# Designing a nanobody against a head decoration protein

The target is a head decoration protein from Negativicutes, possibly a single domain of it.

Target sequence: MAELVQNVSSQNFDGLIGGTYPHLLTAGVTIVAGAGALKRGTVLGKVSASGKYTTADSSKTDGSQTGCAILINDVDASGEDDVVTEAYVAGMFNADKLIFGSSDTRAKQEDNLVLHNIYLTANH

Starting nanobody, numbered sequentially rather than by an antibody scheme: EVQLVESGGGLVQAGESLRLSCAASGSISNAFLQGWYRQPPGKQREGVAAILDDGKIHYAESVKGRFAISKANAKNTVYLQMNSLRPEDTAVYYCKVFDQYSQYWGQGTQVTVSS

Modelled complex:
Amino acid sequence: MAELVQNVSSQNFDGLIGGTYPHLLTAGVTIVAGAGALKRGTVLGKVSASGKYTTADSSKTDGSQTGCAILINDVDASGEDDVVTEAYVAGMFNADKLIFGSSDTRAKQEDNLVLHNIYLTANH
Amino acid sequence: EVQLVESGGGLVQAGESLRLSCAASGSISNAFLQGWYRQPPGKQREGVAAILDDGKIHYAESVKGRFAISKANAKNTVYLQMNSLRPEDTAVYYCKVFDQYSQYWGQGTQVTVSS
Repeated sequence: MAELVQNVSSQNFDGLIGGTYPHLLTAGVTIVAGAGALKRGTVLGKVSASGKYTTADSSKTDGSQTGCAILINDVDASGEDDVVTEAYVAGMFNADKLIFGSSDTRAKQEDNLVLHNIYLTANH
Repeated sequence: EVQLVESGGGLVQAGESLRLSCAASGSISNAFLQGWYRQPPGKQREGVAAILDDGKIHYAESVKGRFAISKANAKNTVYLQMNSLRPEDTAVYYCKVFDQYSQYWGQGTQVTVSS
């Protein structure tokens, strides 16, 4: 019985994970207060001044324009408190399951993600 | 184990060109990623350009249209052609190879662009 296969399957209940290679890596992240209710698979960018994360938005200039992580679990950061959670910081992901900000697309963010060791499968 | 040695850095004027080379000690033709990263003074290392094993090429927005990454598999070498250089391109440039299991980095080459 292969525990590695079961672990990938359990993390991939919604098809977000696009493959087992390269290996998934996770890191703790702080989602900034006021970022809203975010779903698993949201592309995150890091605000340079605070080191906190929010939905990546290629129209920004504060650092969060650069997608660099993928949200692991749904969080509600709509209140006045930051939310500590985890994000994927490396791996292969199904582009169809990623959630981009309303002004973003795969095309706008893919270069950023690849340069941060986050790789995308071809669209289905 | 792969060792990477960068060359071609130097001091140039804004608008000029440089070509960086990264020689690998072994075959890199099947590497998952071959790329260039840079660390500007006082800033974190950032991605510049990468070639993936499916042949796709990716660039940071700040260098698109000015920089070109390429490779010569027979020479185990990856290149970065840098045209229309700007003072903000001043950085230490690092070659990176990711083979499937390990990331390998060069020691870096300084590029300084004066105005």

All structures and binding changes here are computed predictions, not measurements.

## Design 1

The binder's L52, in CDR2, rests against target V114 and Y119. With L52N, is predicted binding tightened or loosened?

Result: Loosened. N52 only grazes those residues, and its polar amide probably suits their hydrophobic surface poorly. The parent sequence is kept.

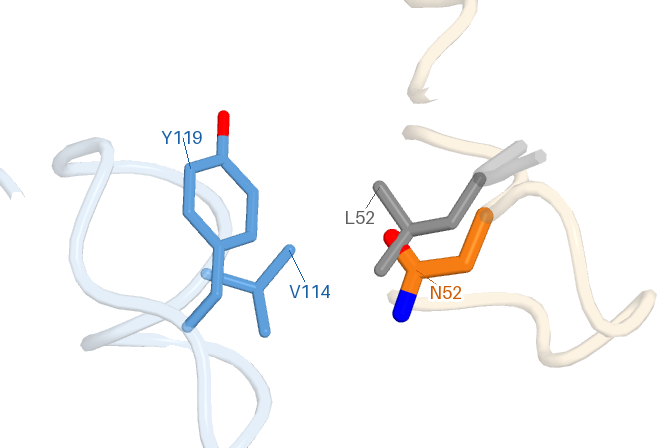
L52N near target V114 and Y119, with the old side chain gray, the new one orange and target residues blue. Each close-up shows one of several predicted models, with close polar atoms joined by dashes; only those that persist from model to model count as bonds in the text.

## Design 2

The binder's L33, in CDR1, shares target Y119 with L52. Estimate whether L33I+L52F improves, impairs or maintains binding.

Result: It likely impairs binding severely, and both mutations are dropped. No reliable bound structure emerges. Crowding around Y119 is plausible, but neither mutation can be singled out here.

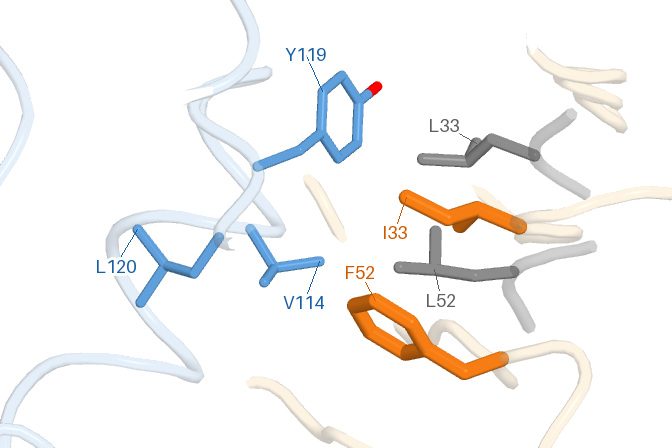
L33I+L52F with target V114, Y119 and L120.

## Design 3

The binder's H58, in CDR2, contacts target E110, D111 and V114 and hydrogen-bonds to D111. Its F98, in CDR3, meets target P22. Does H58I+F98L disrupt association?

Result: Yes, association is predicted to be badly disrupted, so neither is kept. I58 touches target D111, V114 and L115, while L98 touches Y21, P22 and Y119. The hydrogen bond disappears, as does binder K64's salt bridge to D111. Those polar losses may outweigh both the new packing and the relief of binder K56 no longer lying near the like-charged target R106.

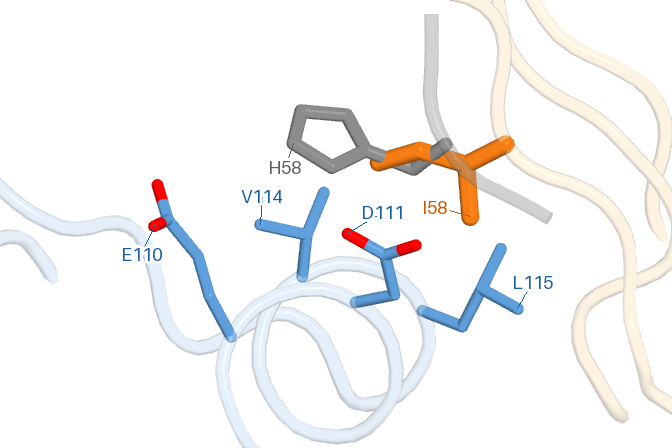
H58I with target E110, D111, V114 and L115.

## Design 4

Binder L52 spans target V114, in a helix, and Y119, in a strand. Predict the effect of L52F alone on complex formation.

Result: Complex formation is predicted to be strongly disfavoured, and L52 stays. F52 touches target V114 and H124, while both it and binder F32 lose Y119. The ring seems too bulky for this spot.

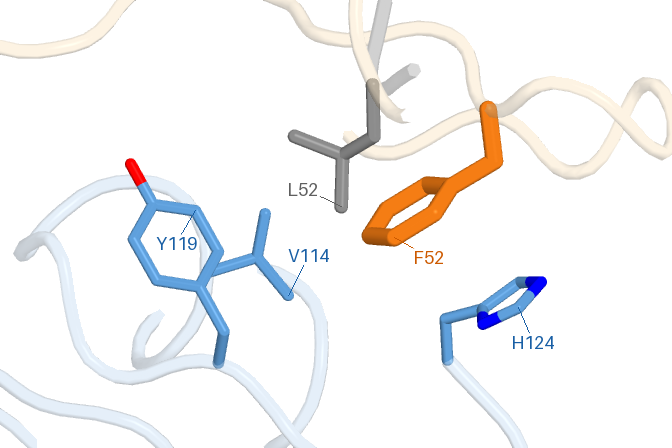
L52F with target V114, Y119 and H124.

## Design 5

L52M puts a flexible side chain where the binder's leucine meets target V114 and Y119. Is it a downgrade from the parent sequence?

Result: No, it is predicted to be essentially a lateral move, and is not adopted. M52 keeps both partners, and binder Y37 gains contact with target L115. Methionine apparently offers similar hydrophobic reach.

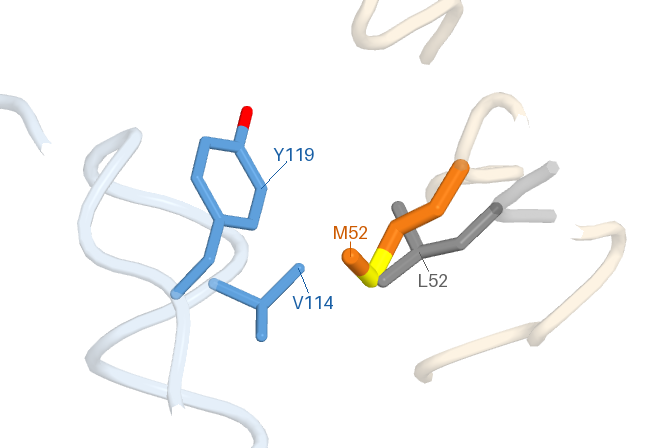
L52M with target V114 and Y119.

## Design 6

In the binder's CDR3, Q100 brushes target Y21 and S102 has no lasting contact. With Q100R+S102N, is predicted binding tightened or loosened?

Result: Tightened, and this becomes the parent sequence. R100 lies against Y21, while N102 remains off the target. Fuller contact with the aromatic ring may help, though neither mutation is isolated.

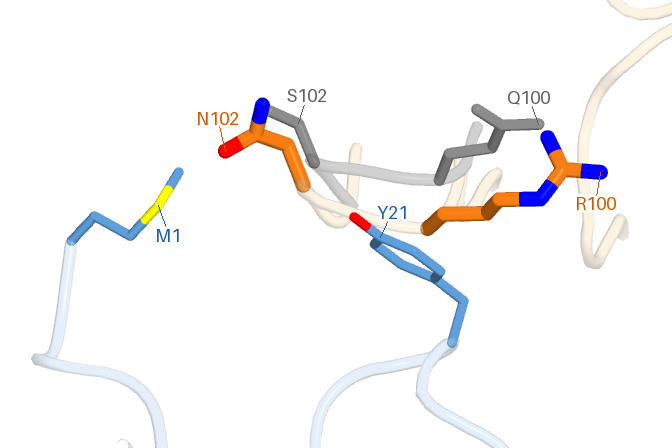
Q100R+S102N with target M1 and Y21.

## Design 7

Binder L33 leans on target Y119, and Q103, in CDR3, skims target N117. Estimate whether L33G+Q103L improves, impairs or maintains binding.

Result: It likely impairs binding and is discarded. Neither new residue holds a contact, although binder F98 reaches Y119. Losing leucine's hydrophobic cover is a plausible cost, but Q103L may contribute.

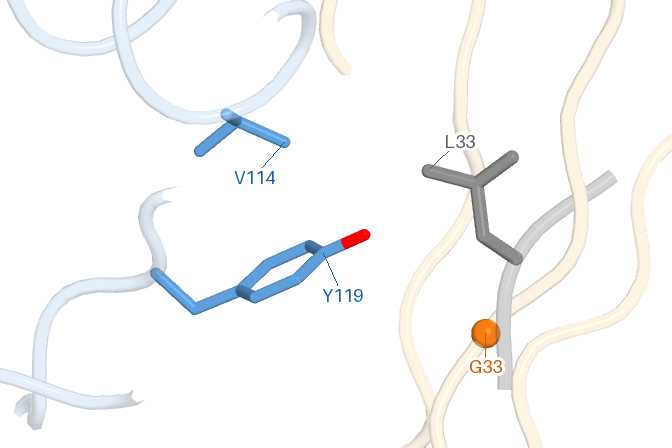
L33G with target V114 and Y119.

## Design 8

Binder L52 covers target V114 and Y119, while Y101, in CDR3, sits against target Y21. Does L52A+Y101I disrupt association?

Result: Yes, disruption is predicted, and the parent sequence stands. I101 still meets Y21, but A52 loses both partners and binder F32 loses target P22. Alanine is probably too short, though the mutations' effects cannot be separated.

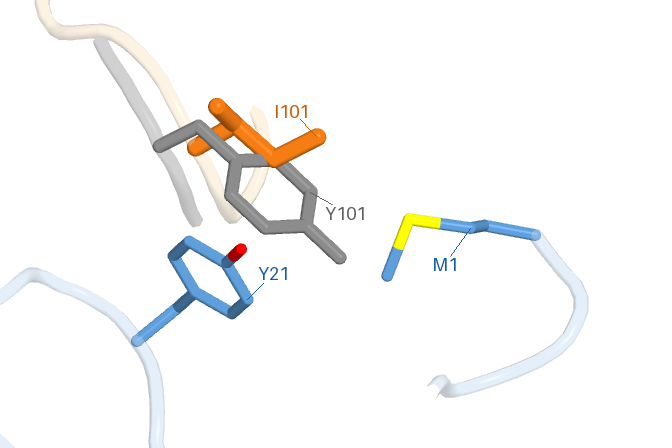
Y101I with target M1 and Y21, the old binder overlaid on the new pose.

## Design 9

The binder's A50, in CDR2, lightly touches target L115. Predict the effect of A50W on complex formation.

Result: Complex formation is predicted to be strongly disfavoured, so A50 stays. The model cannot place the binder with confidence, perhaps because tryptophan needs more room than the target helix leaves.

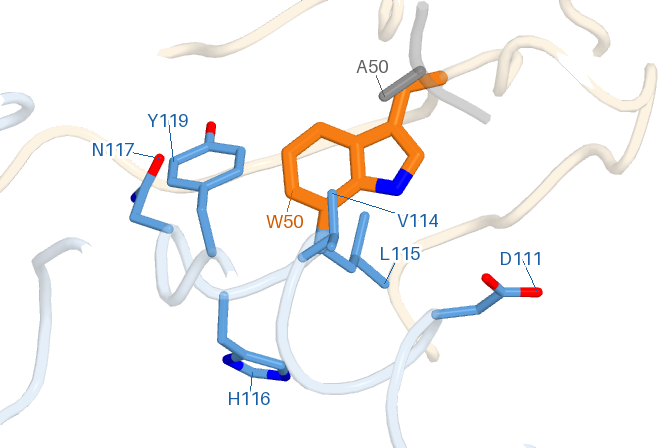
A50W with target D111, V114, L115, H116, N117 and Y119.

## Design 10

Binder R100 lies against target Y21. Is R100G a downgrade from the parent sequence?

Result: No, it is a predicted upgrade and becomes the parent sequence. G100 forms a backbone-to-backbone hydrogen bond with target H23. Binder D99 gains a backbone hydrogen bond to Y21, F32 reaches Y21, and F98 reaches target Y119. Glycine's small size and flexibility may let CDR3 settle closer to the target loop.

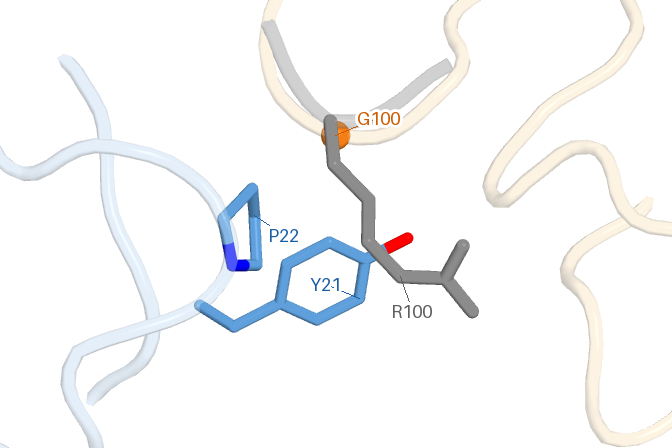
R100G with target Y21 and P22.

## Design 11

Binder H58 hydrogen-bonds to target D111, and K96, in CDR3, to target N117. With H58R+K96T, is predicted binding tightened or loosened?

Result: Greatly loosened, with no dependable pose, and both are rejected. Arginine might not fit histidine's site despite the acidic neighbours, or threonine might fall short of N117.

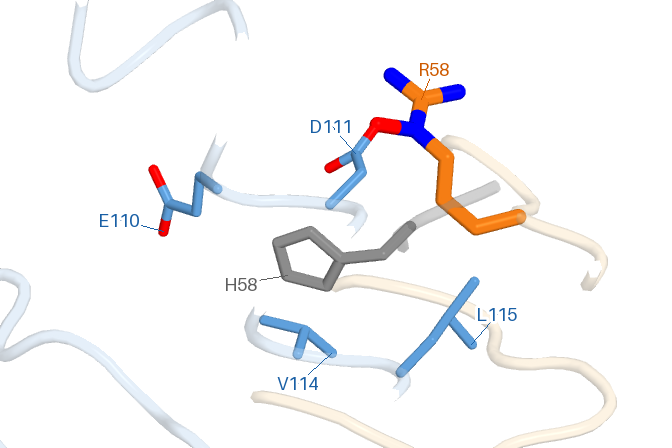
H58R with target E110, D111, V114 and L115.

## Design 12

Binder Y101 now contacts target Y21 and H23. Estimate whether Y101T improves, impairs or maintains binding.

Result: It likely impairs binding, so Y101 stays. T101 makes no stable contact, suggesting that a larger side chain is needed to span those rings.

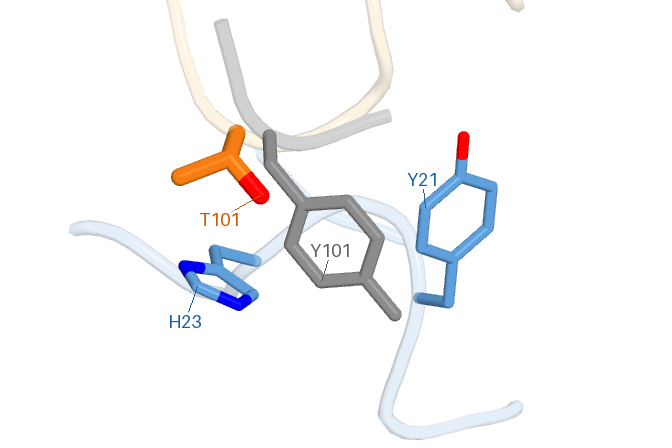
Y101T with target Y21 and H23.

## Design 13

Binder F98 touches target P22 and Y119. Does F98L alone disrupt association?

Result: No, predicted association is about the same, and the parent sequence is retained. L98 keeps only P22, while binder G100 trades its backbone hydrogen bond with target H23 for one with Y21. The ring seems dispensable, which points toward H58I in design 3, although that parent sequence differed.

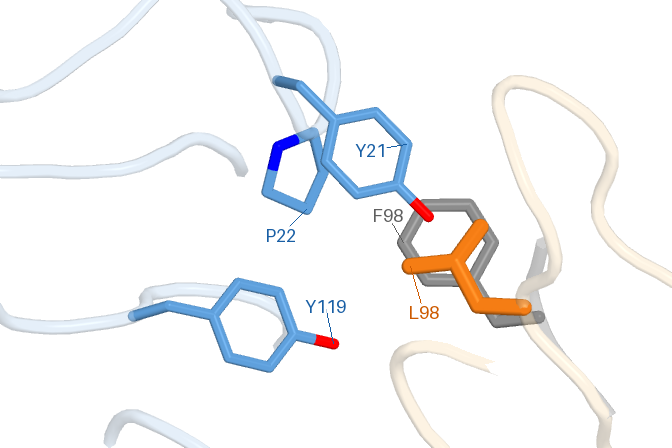
F98L with target Y21, P22 and Y119.

## Design 14

Binder L52 contacts target V114 and Y119, and Y59, also in CDR2, grazes target D111 and L115. Predict the effect of L52S+Y59F on complex formation.

Result: Complex formation is predicted to be disfavoured, and neither is kept. F59 behaves much like tyrosine, but S52 merely skims Y119. Binder H58 loses target E110, while binder L33, Y37 and F98 gain target V114, L115 and N117, respectively. A small polar residue at 52 is the likelier cause, though it is not isolated.

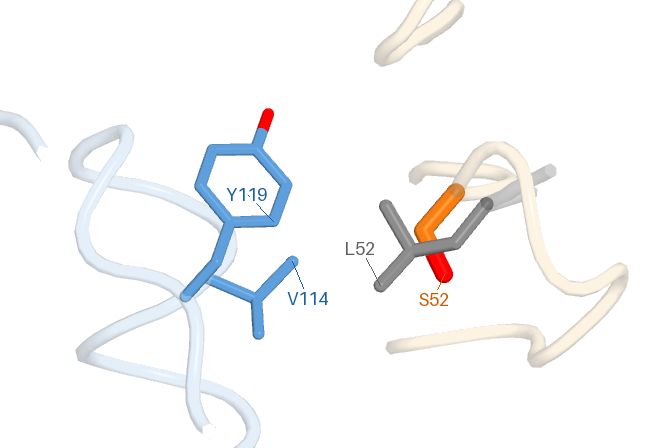
L52S with target V114 and Y119.

## Design 15

Binder L33 and L52 both meet target Y119, and L52 also meets V114. Is L33F+L52V a downgrade from the parent sequence?

Result: Yes, a large predicted downgrade, and it is dropped. F33 keeps Y119, but V52 only brushes V114. Binder F98 loses Y119, and G100 loses its bond to target H23. Valine's short reach, phenylalanine's bulk or both may unsettle the interface.

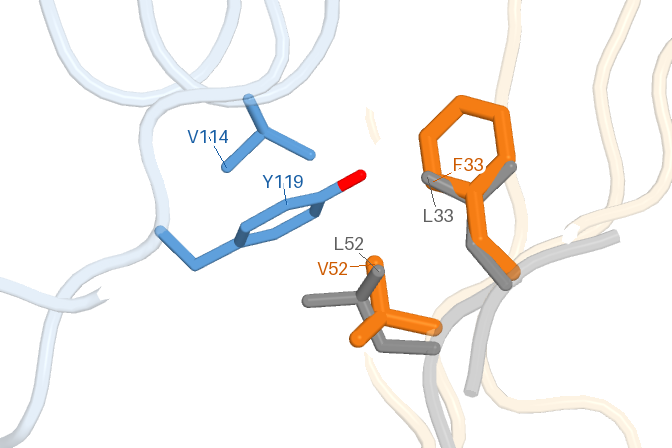
L33F+L52V with target V114 and Y119.

## Design 16

The binder's Q34, in CDR1, has no persistent target contact, while D99 makes a backbone hydrogen bond to target Y21. With Q34V+D99Q, is predicted binding tightened or loosened?

Result: Tightened, giving a new parent sequence. Neither new residue holds a target contact. Binder G100 switches its backbone hydrogen bond from target H23 to Y21, and F98 loses Y119. The contacts do not explain the gain.

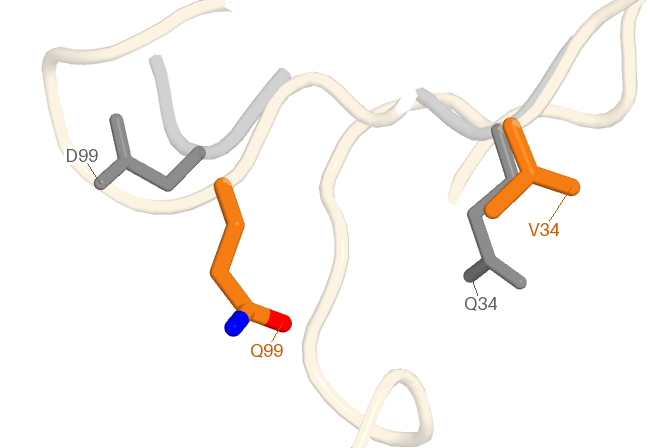
Q34V+D99Q, with no target residue close enough to be drawn.

## Design 17

Binder F32, in CDR1, nestles among target Y21, P22, M92 and Y119, while Y101 meets Y21 and H23. Estimate whether F32S+Y101F improves, impairs or maintains binding.

Result: It likely impairs binding severely and is rejected. S32 loses all its partners, and F101 retains only Y21. Emptying F32's hydrophobic site is probably the larger cost, though neither mutation is tested alone.

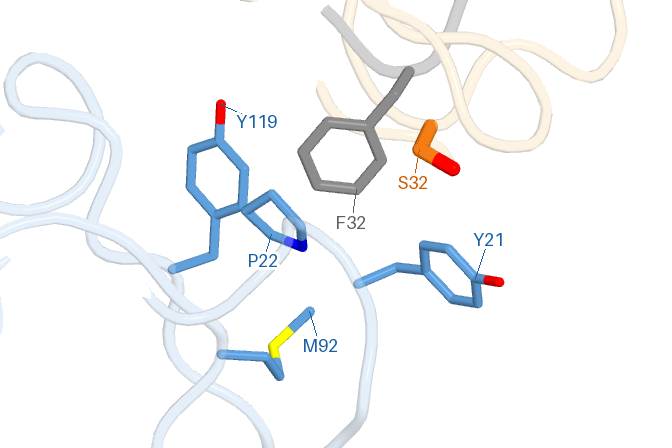
F32S with target Y21, P22, M92 and Y119.

## Design 18

Binder F32 contacts target Y21, P22, M92 and Y119, and L52 contacts V114 and Y119. Does F32Y+L52A disrupt association?

Result: Yes, severe disruption is predicted, and the parent sequence stands. Y32 keeps only Y21 and A52 loses contact, although binder F98 regains Y119. The added hydroxyl may fit the hydrophobic site poorly, compounding alanine's short reach.

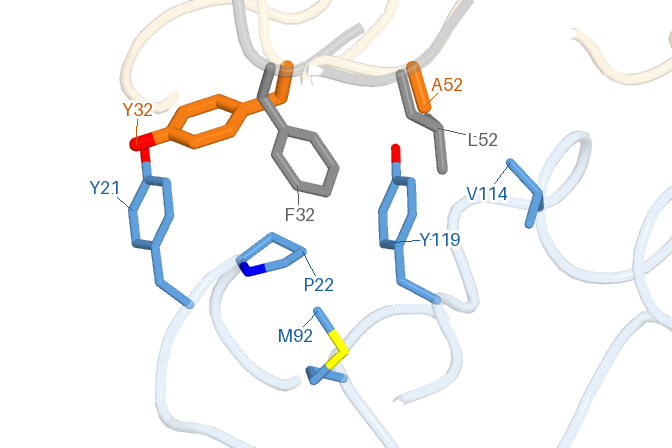
F32Y+L52A with target Y21, P22, M92, V114 and Y119.

## What the predictions favour

The best sequence is design 16, which carries Q34V+D99Q+Q100G+S102N. It is predicted to bind far better than the start, with a confidently modelled interface.

Final sequence: EVQLVESGGGLVQAGESLRLSCAASGSISNAFLVGWYRQPPGKQREGVAAILDDGKIHYAESVKGRFAISKANAKNTVYLQMNSLRPEDTAVYYCKVFQGYNQYWGQGTQVTVSS

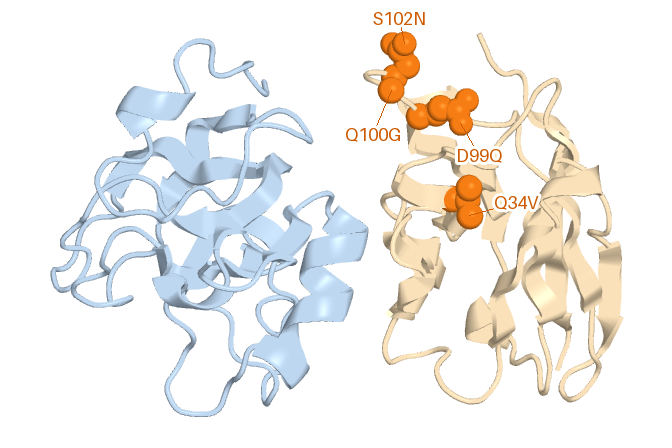
The final complex, with the target pale blue, the binder pale orange and side chains that differ from the start as orange spheres.

The predictions favour hydrophobic cover around target V114 and Y119, supplied by binder L33 and by leucine or methionine at 52. Binder F32 links Y119 to target Y21, P22 and M92. Along the target's Y21 to H23 loop, they favour glycine at binder position 100 and tyrosine at 101, with phenylalanine or leucine at 98.

The favoured interface also keeps its polar anchors: binder H58 and K64 at target D111, K96 at N117, and Y37 at the backbone of L115. Their individual contributions remain untested.

The predictions argue against tryptophan at binder position 50, short, polar or aromatic residues at 52, and threonine at 101. Replacing F32, L33, H58 or K96 also looks risky, though each was changed only alongside another mutation.